The target was a DUF2188 domain-containing protein from Erythrobacteraceae.

Target sequence: MHQYCLVTRDAGGKQVAEIEFECLSIAGALDKAKTRLRGSKAELYEDGRPVCSMELVAHTGAWLIGSP

Starting nanobody, numbered sequentially along the chain: QVQLQESGGGLVQAGGSLRLSCAASGHTGLPFAMGWFRQAPGKEREFVGAISMIGLKTSYADSVKDRFTISRDNAKNTVYLEMNNLKPEDTAVYYCAAGLRLGSGYTSESDYDYWGQGTQVTVSS

Backbone model:
């Protein structure tokens, strides 16, 4: 069981949400994170360490997952 | 293994201000919460305030609300307690604590995994 934190940001880089949860793996954490995305950018932390970034692709509503 | 080192304690006159610092080391990730507690002589240790991992969420004991401010600098892995309008009843040993587990409110000592040794704050009348 790992401790996750999802930090979301608006287009100007302002932090807009800090959402904590537990999951067994990063795959499960990404599934939970997708339902909570807002703003235009996000970072996922596992046990206090950044593990991936997420960015809203303009005009599509889709989120691109990348390296932290 | 996280090590916490408080600094900034001392003697200050009533109505004065003081800033405490707490540097975290030995752990490469950010704590989910950092908290401040205090213990006056002959009293139980009590909650002062807490701050979330990126600082969007803060909480304070009613006795210090509007006088104390918690902030953190994650680049330095350091948390601060800015104390204003100090009163003699604020005299205590102040402890920094780090919570690495998901907690419900971080107002209880059991929410925290690591503790500093404490720094003395004395407010003279």
């Amino acid at each position: 069981m790992h401790q996750y934190c999802l930090v979301t940001r608006d287009a100007g880089g302002k932090q807009v949400a800090e959402i904590e949860f537990e999951c067994l793996s990063i795959a499960g954490a990404l599934d939970k994170a997708k339902t909570r995305l807002r703003g235009s950018k996000a970072e996922l932390y596992e046990d206090g360490r950044p593990v991936c970034s997420m960015e809203l692709v303009a005009h599509t509503g889709a989120w691109l997952i990348g390296s932290p | 293994q996280v090590q916490l080192q408080e600094s900034g304690g001392g003697l200050v006159q009533a109505g004065g201000s003081l800033r405490l610092s707490c540097a975290a080391s030995g752990h490469t990730g950010l704590p989910f919460a950092m908290g401040w507690f205090r213990q006056a002589p002959g009293k139980e240790r009590e909650f002062v305030g807490a701050i979330s991992m990126i600082g969007l969420k803060t909480s304070y004991a009613d006795s210090v609300k509007d006088r104390f401010t918690i902030s953190r600098d994650n680049a330095k892995n350091t948390v601060y307690l800015e104390m204003n309008n100090l009163k003699p009843e604020d005299t205590a040993v102040y402890y920094c604590a780090a919570g690495l587990r998901l907690g419900s409110g971080y107002t209880s000592e059991s929410d925290y995994d690591y503790w500093g040794q404490g720094t003395q704050v004395t407010v003279s009348s």

All the structures and effects on binding described here were computed rather than measured.

The first step paired M53L with I54A in CDR2 and was predicted to improve binding. The starting nanobody had no reliable placement on the target, whereas this variant settled against its strands. The binder's Leu53 rested on target Tyr45, Ala54 fitted against target Val7 and Glu18, and both new residues made backbone hydrogen bonds to Glu18. Trimming a branched isoleucine to alanine may have let the loop approach closely enough for those bonds, although neither substitution could be credited alone. The variant became the template.

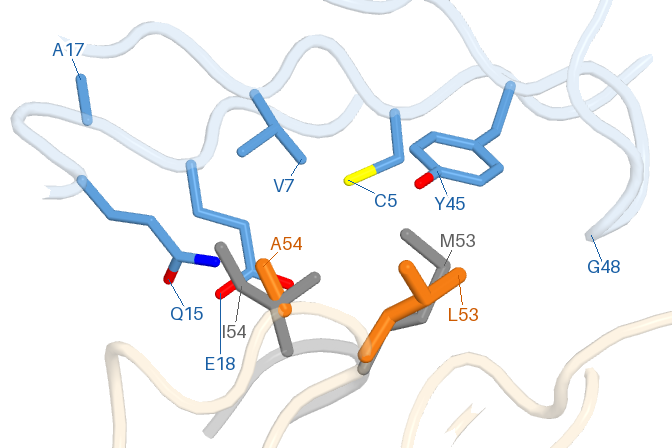
I54A and M53L near target Val7, Glu18 and Tyr45, with old side chains in gray, new ones in orange and target residues in blue. Dashes in these pictures mark polar contacts in a single prediction; the description keeps to bonds found in a majority of the models.

L56M, also in CDR2, was predicted to weaken binding severely. The binder's Leu56 had lain across target Gln15, Ala17 and Glu18, and with methionine there the complex no longer had a well-defined arrangement. Both side chains are hydrophobic and similar in size, so the contacts offered little explanation for so large a loss. The template was kept.

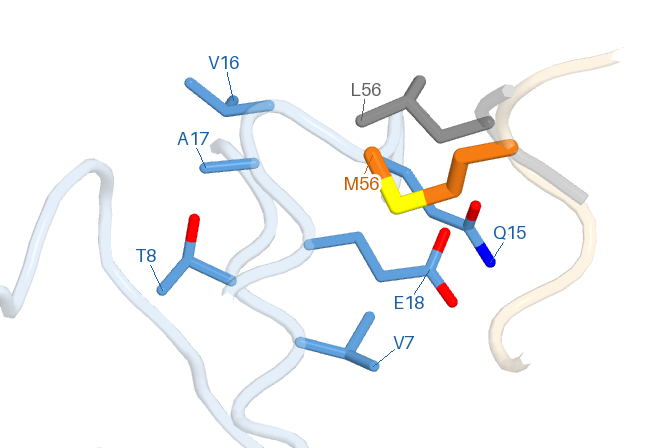
The L56M variant overlaid on the template's pose, beside target Gln15, Val16, Ala17 and Glu18.

When L56M was combined with R101M in CDR3, predicted affinity was higher. Met56 covered the same target residues as the leucine had, extended to Val16 and made a backbone hydrogen bond to Glu18. The binder's Arg101 had only grazed target Gln3, while Met101 packed against it. Since L56M alone had been harmful in the prediction, R101M made the difference between the two variants, perhaps because an uncharged, flexible chain settled against Gln3 more easily than a charged one with no partner. Whether Met56 added anything of its own remained unclear. Both substitutions entered the template.

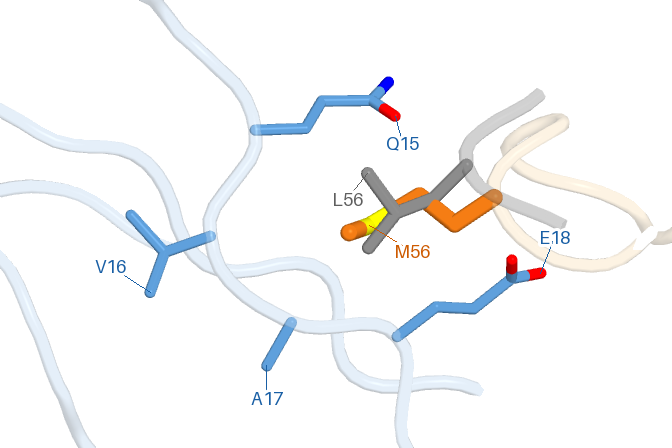
L56M against target Gln15, Val16, Ala17 and Glu18.

The next step, T28G in CDR1 with the reversion L53M, was predicted to destabilize the complex greatly. In the template, Thr28 had hydrogen-bonded to target Arg49, and Leu53 had supplied the packing on target Tyr45 and a backbone bond to Glu18. The variant could not be placed with confidence. Losing the threonine hydroxyl, loosening CDR1 with a glycine or changing the fit against the tyrosine could each have been responsible, and both substitutions were dropped.

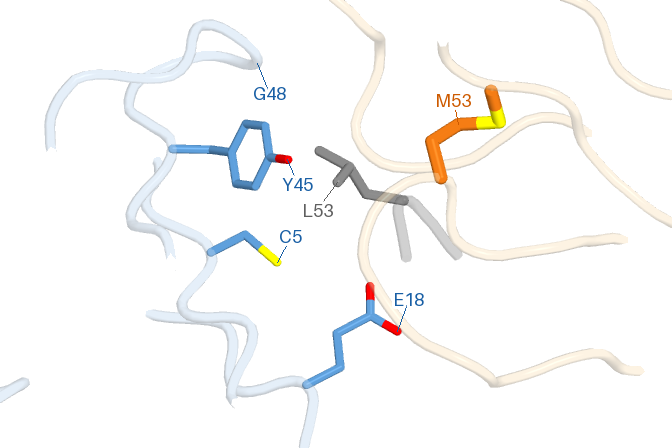
L53M near target Cys5, Glu18 and Tyr45, with the variant superposed on the template's pose.

F32L in CDR1 was predicted to strengthen binding substantially. The binder's Phe32 had touched target Gln3, Tyr4, Cys5 and Glu20, and Leu32 retained only Gln3, but nearby the binder's Leu30 gained packing on target Gly48. The aromatic ring may have been propping the loop away from the surface, so that a smaller hydrophobic residue allowed it to seat better. A side chain that touches more of the target is not necessarily the better fit. Leu32 was carried forward.

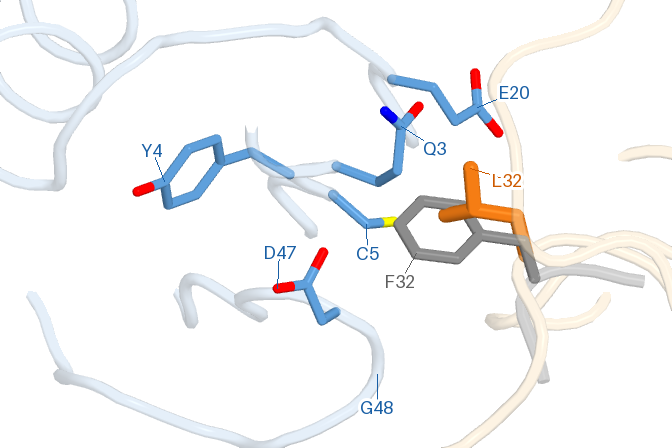
F32L with target Gln3, Tyr4, Cys5, Glu20 and Gly48.

With K57V in CDR2, predicted affinity was much lower. The binder's Lys57 had formed a salt bridge with target Glu20 and a hydrogen bond to the backbone of Glu18. Valine, short and uncharged, could do neither and merely brushed Glu18. The binder's Leu32 and Tyr106 picked up contacts with Glu20, by packing and hydrogen bonding respectively, but these apparently did not replace a positive charge beside the acidic strand. The lysine stayed.

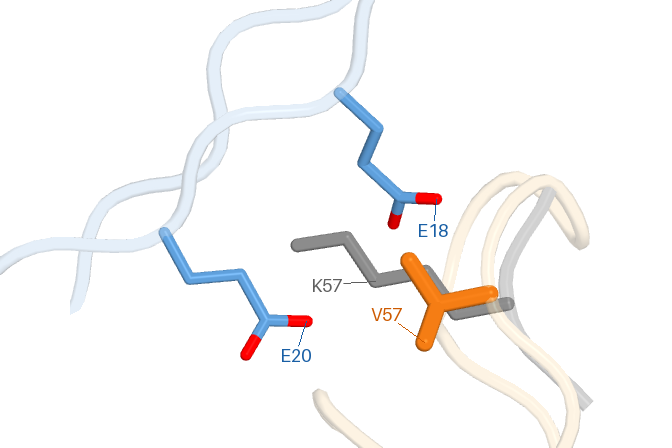
K57V next to target Glu18 and Glu20.

L30E in CDR1 together with G55E in CDR2 was predicted to be very harmful. The binder's Leu30 had packed on target Gly48 and shared a main-chain hydrogen bond with it, while Gly55 had sat just within reach of target Glu18. No dependable pose survived. Each substitution brought a carboxylate toward an acidic part of the target, near Asp47 in one case and Glu18 in the other, so repulsion was plausible at either site. The template did not change.

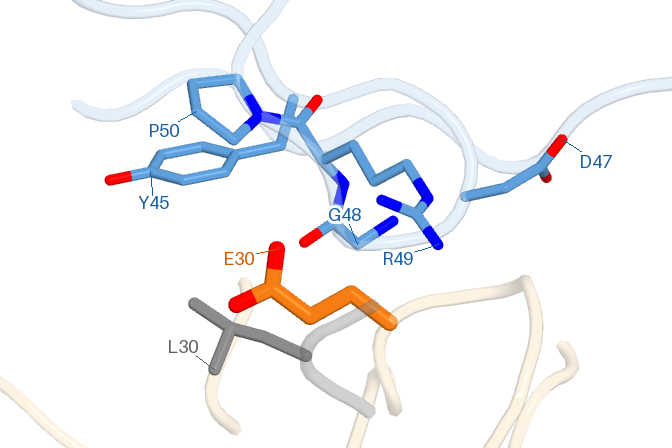
L30E near target Asp47, Gly48 and Arg49, with the variant laid over the template's pose.

L53V was predicted to impair binding sharply. In this template the binder's Leu53 packed on target Cys5 as well as Tyr45 and kept its backbone bond to Glu18, whereas the valine variant had no convincing position on the target. Valine is shorter and branches next to the main chain, so it probably could not fill the same space while the backbone stayed in place. Hydrophobic character alone did not seem sufficient, and Leu53 was retained.

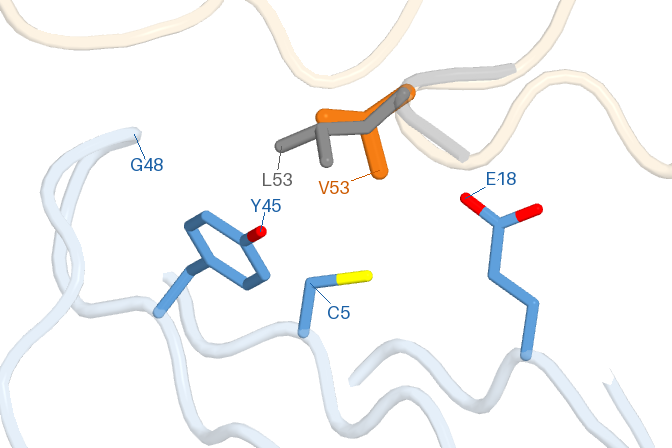
The L53V variant on the template's pose, with target Cys5, Glu18 and Tyr45.

L102V in CDR3 was predicted to be harmless, leaving binding essentially unchanged. Like the leucine, the binder's Val102 made a backbone hydrogen bond to target Gln3 and lay against Glu20, Phe21 and Glu22, and it also packed on Gln3. This site seemed to accept a shorter aliphatic side chain with the backbone bond intact. With no clear gain, the template kept Leu102.

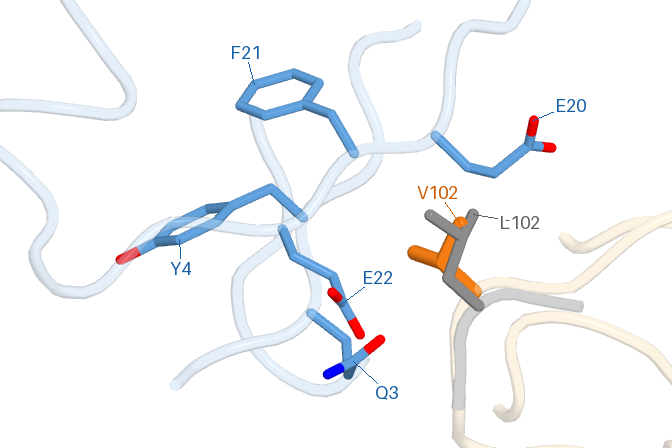
L102V among target Gln3, Glu20, Phe21 and Glu22.

A step combining M56V and L102P was predicted to weaken binding drastically. The binder's Met56 had spanned target Gln15 through Glu18, and Leu102 had held CDR3 against Gln3 and the stretch from Glu20 to Glu22. With both replaced, the binding mode became uncertain. Proline lacks an amide hydrogen and restricts the main chain, which could have disrupted the backbone bond to Gln3, but the shorter valine at 56 may also have contributed. Neither was adopted.

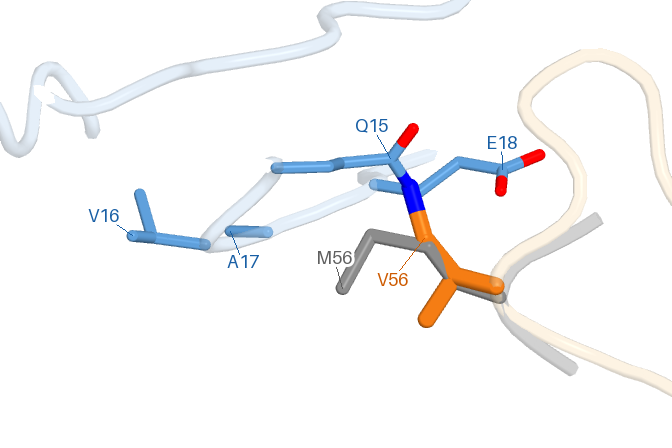
M56V beside target Gln15, Val16, Ala17 and Glu18.

Predicted affinity fell steeply with G29N and L30I, adjacent substitutions in CDR1. The binder's Gly29 had skimmed the target loop formed by Asp47, Gly48 and Arg49, and Leu30 had paired with Gly48. The variant lacked a reliable pose. An added side chain at 29 or a change in branching at 30 could have disturbed the close approach of the two loops, and the template stood.

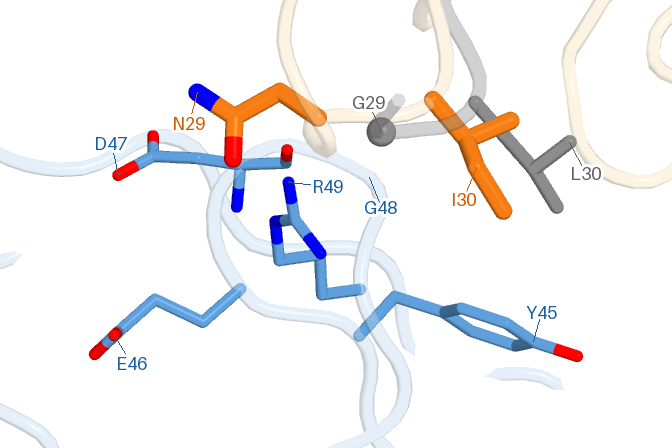
G29N and L30I facing target Asp47, Gly48 and Arg49, with the variant overlaid on the template's pose.

L30F with G55L was predicted to destabilize the complex markedly. These put a bulky ring where the binder's Leu30 had met target Gly48, and a leucine where Gly55 had passed close to target Glu18. Again no well-defined complex emerged. Neither substitution added charge, which pointed to crowding or altered loop shape, though the two effects could not be separated. Both were discarded.

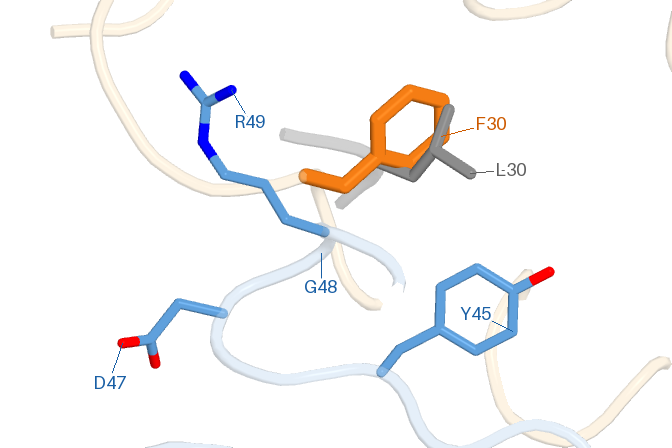
L30F near target Tyr45, Asp47 and Gly48, with the variant placed on the template's pose.

G29M and L30V together were predicted to impair binding severely. The light contact of the binder's Gly29 with the target loop and the pairing of Leu30 with target Gly48 gave way to an uncertain pose. Methionine may have been too large for the first position, or valine poorly shaped for the second. The template kept its glycine and leucine.

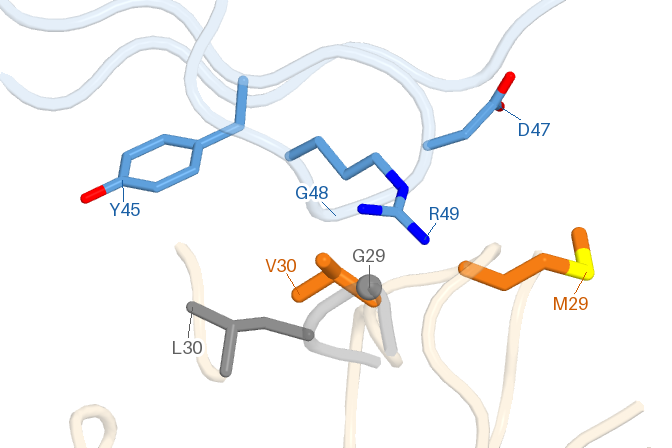
L30V and G29M by target Asp47, Gly48 and Arg49, with the variant superposed on the template's pose.

On its own, G55E was predicted to be highly harmful. The binder's Gly55 had made only glancing contact with target Glu18, yet replacing it was enough to leave the nanobody without a credible placement. Repulsion from Glu18 and Glu20 was one possible cause. Another, which would also cover the earlier leucine variant, was that this turn of CDR2 needed the small size or backbone freedom of glycine. Gly55 remained.

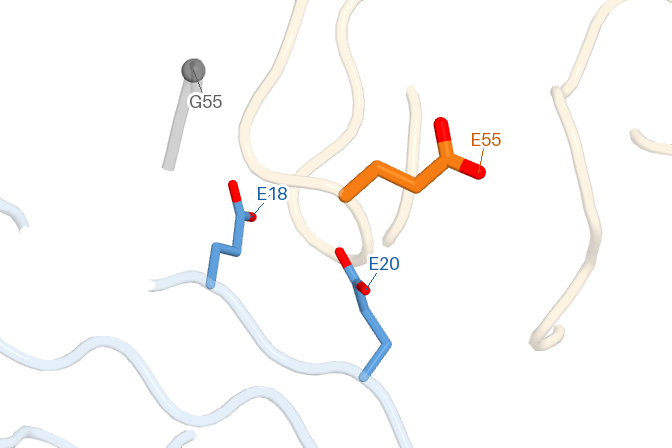
G55E near target Glu18 and Glu20, with the variant laid over the template's pose.

The single substitution L30I was predicted to weaken binding greatly. The packing and main-chain bond between the binder's Leu30 and target Gly48 were replaced by no dependable arrangement at all. Isoleucine has the same composition as leucine, so shape was the likely issue, with a branch beside the backbone perhaps obstructing the pairing. This substitution alone could have accounted for the loss seen earlier with G29N, and it was not kept.

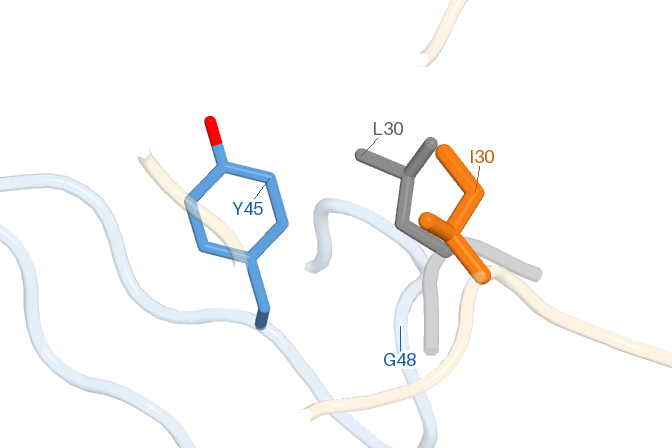
L30I with target Tyr45 and Gly48.

For M56V with K57R, predicted affinity was lower, though the loss was moderate. The binder's Arg57 reproduced the lysine's salt bridge to target Glu20 and its hydrogen bond to the Glu18 backbone. Val56 kept the backbone bond and the packing on target Gln15 and Glu18, but lost Val16 and Ala17. That reduced coverage was the more obvious explanation, although a cost from arginine could not be excluded. The pose survived with Val56, hinting that proline had caused much of the earlier collapse. The template was retained.

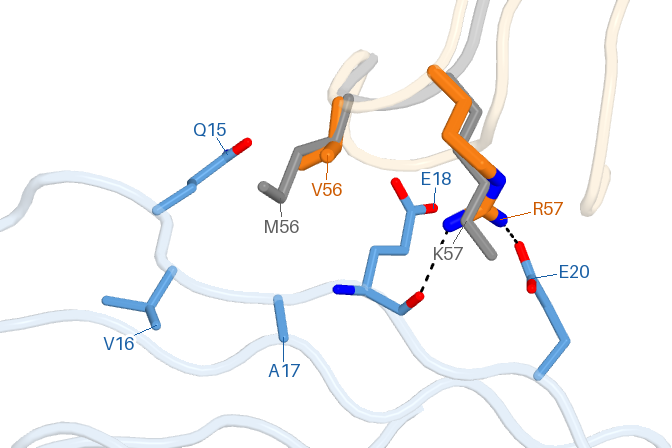
M56V and K57R along target Gln15, Val16, Ala17, Glu18 and Glu20.

The best design overall was the template established by F32L, which also carried M53L, I54A, L56M and R101M. It had a confidently modelled interface and was predicted to bind far better than the starting nanobody.

Its sequence was: QVQLQESGGGLVQAGGSLRLSCAASGHTGLPLAMGWFRQAPGKEREFVGAISLAGMKTSYADSVKDRFTISRDNAKNTVYLEMNNLKPEDTAVYYCAAGLMLGSGYTSESDYDYWGQGTQVTVSS

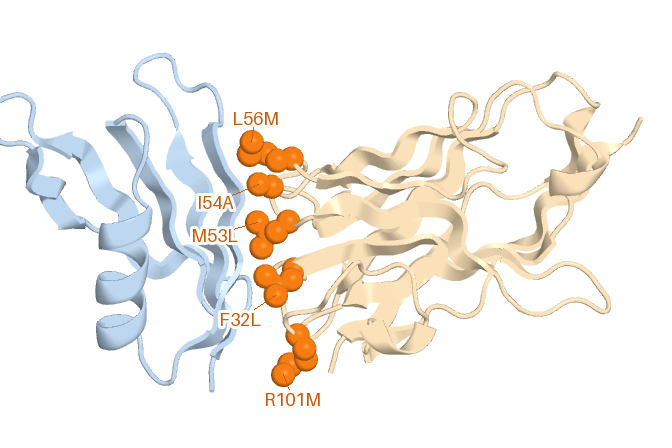
The whole final complex, with the target in pale blue, the binder in pale orange and side chains that differ from the start as orange spheres.

Taken together, the predictions favored a binder that laid CDR2 closely along the target strand around Glu18. The binder's Ser52, Leu53, Ala54, Met56 and Lys57 all hydrogen-bonded to that residue, mostly through main-chain atoms on one side or the other. The preferred side chains were leucine at 53 against target Cys5 and Tyr45, a small residue at 54 against Val7, glycine at 55, a long hydrophobic chain at 56 and a positive charge at 57 for Glu20. Methionine at 56 was favored only in the company of Met101.

On either side of this core, the predictions favored leucine at binder position 30 against target Gly48, leucine over phenylalanine at 32, methionine over arginine at 101 against target Gln3, and leucine or valine at 102 beside Phe21. They argued against isoleucine at 30, valine at 53, glutamate at 55 and loss of the charge at 57. Replacing Gly29 or putting proline at 102 also looked unfavorable, though these were seen only alongside other substitutions.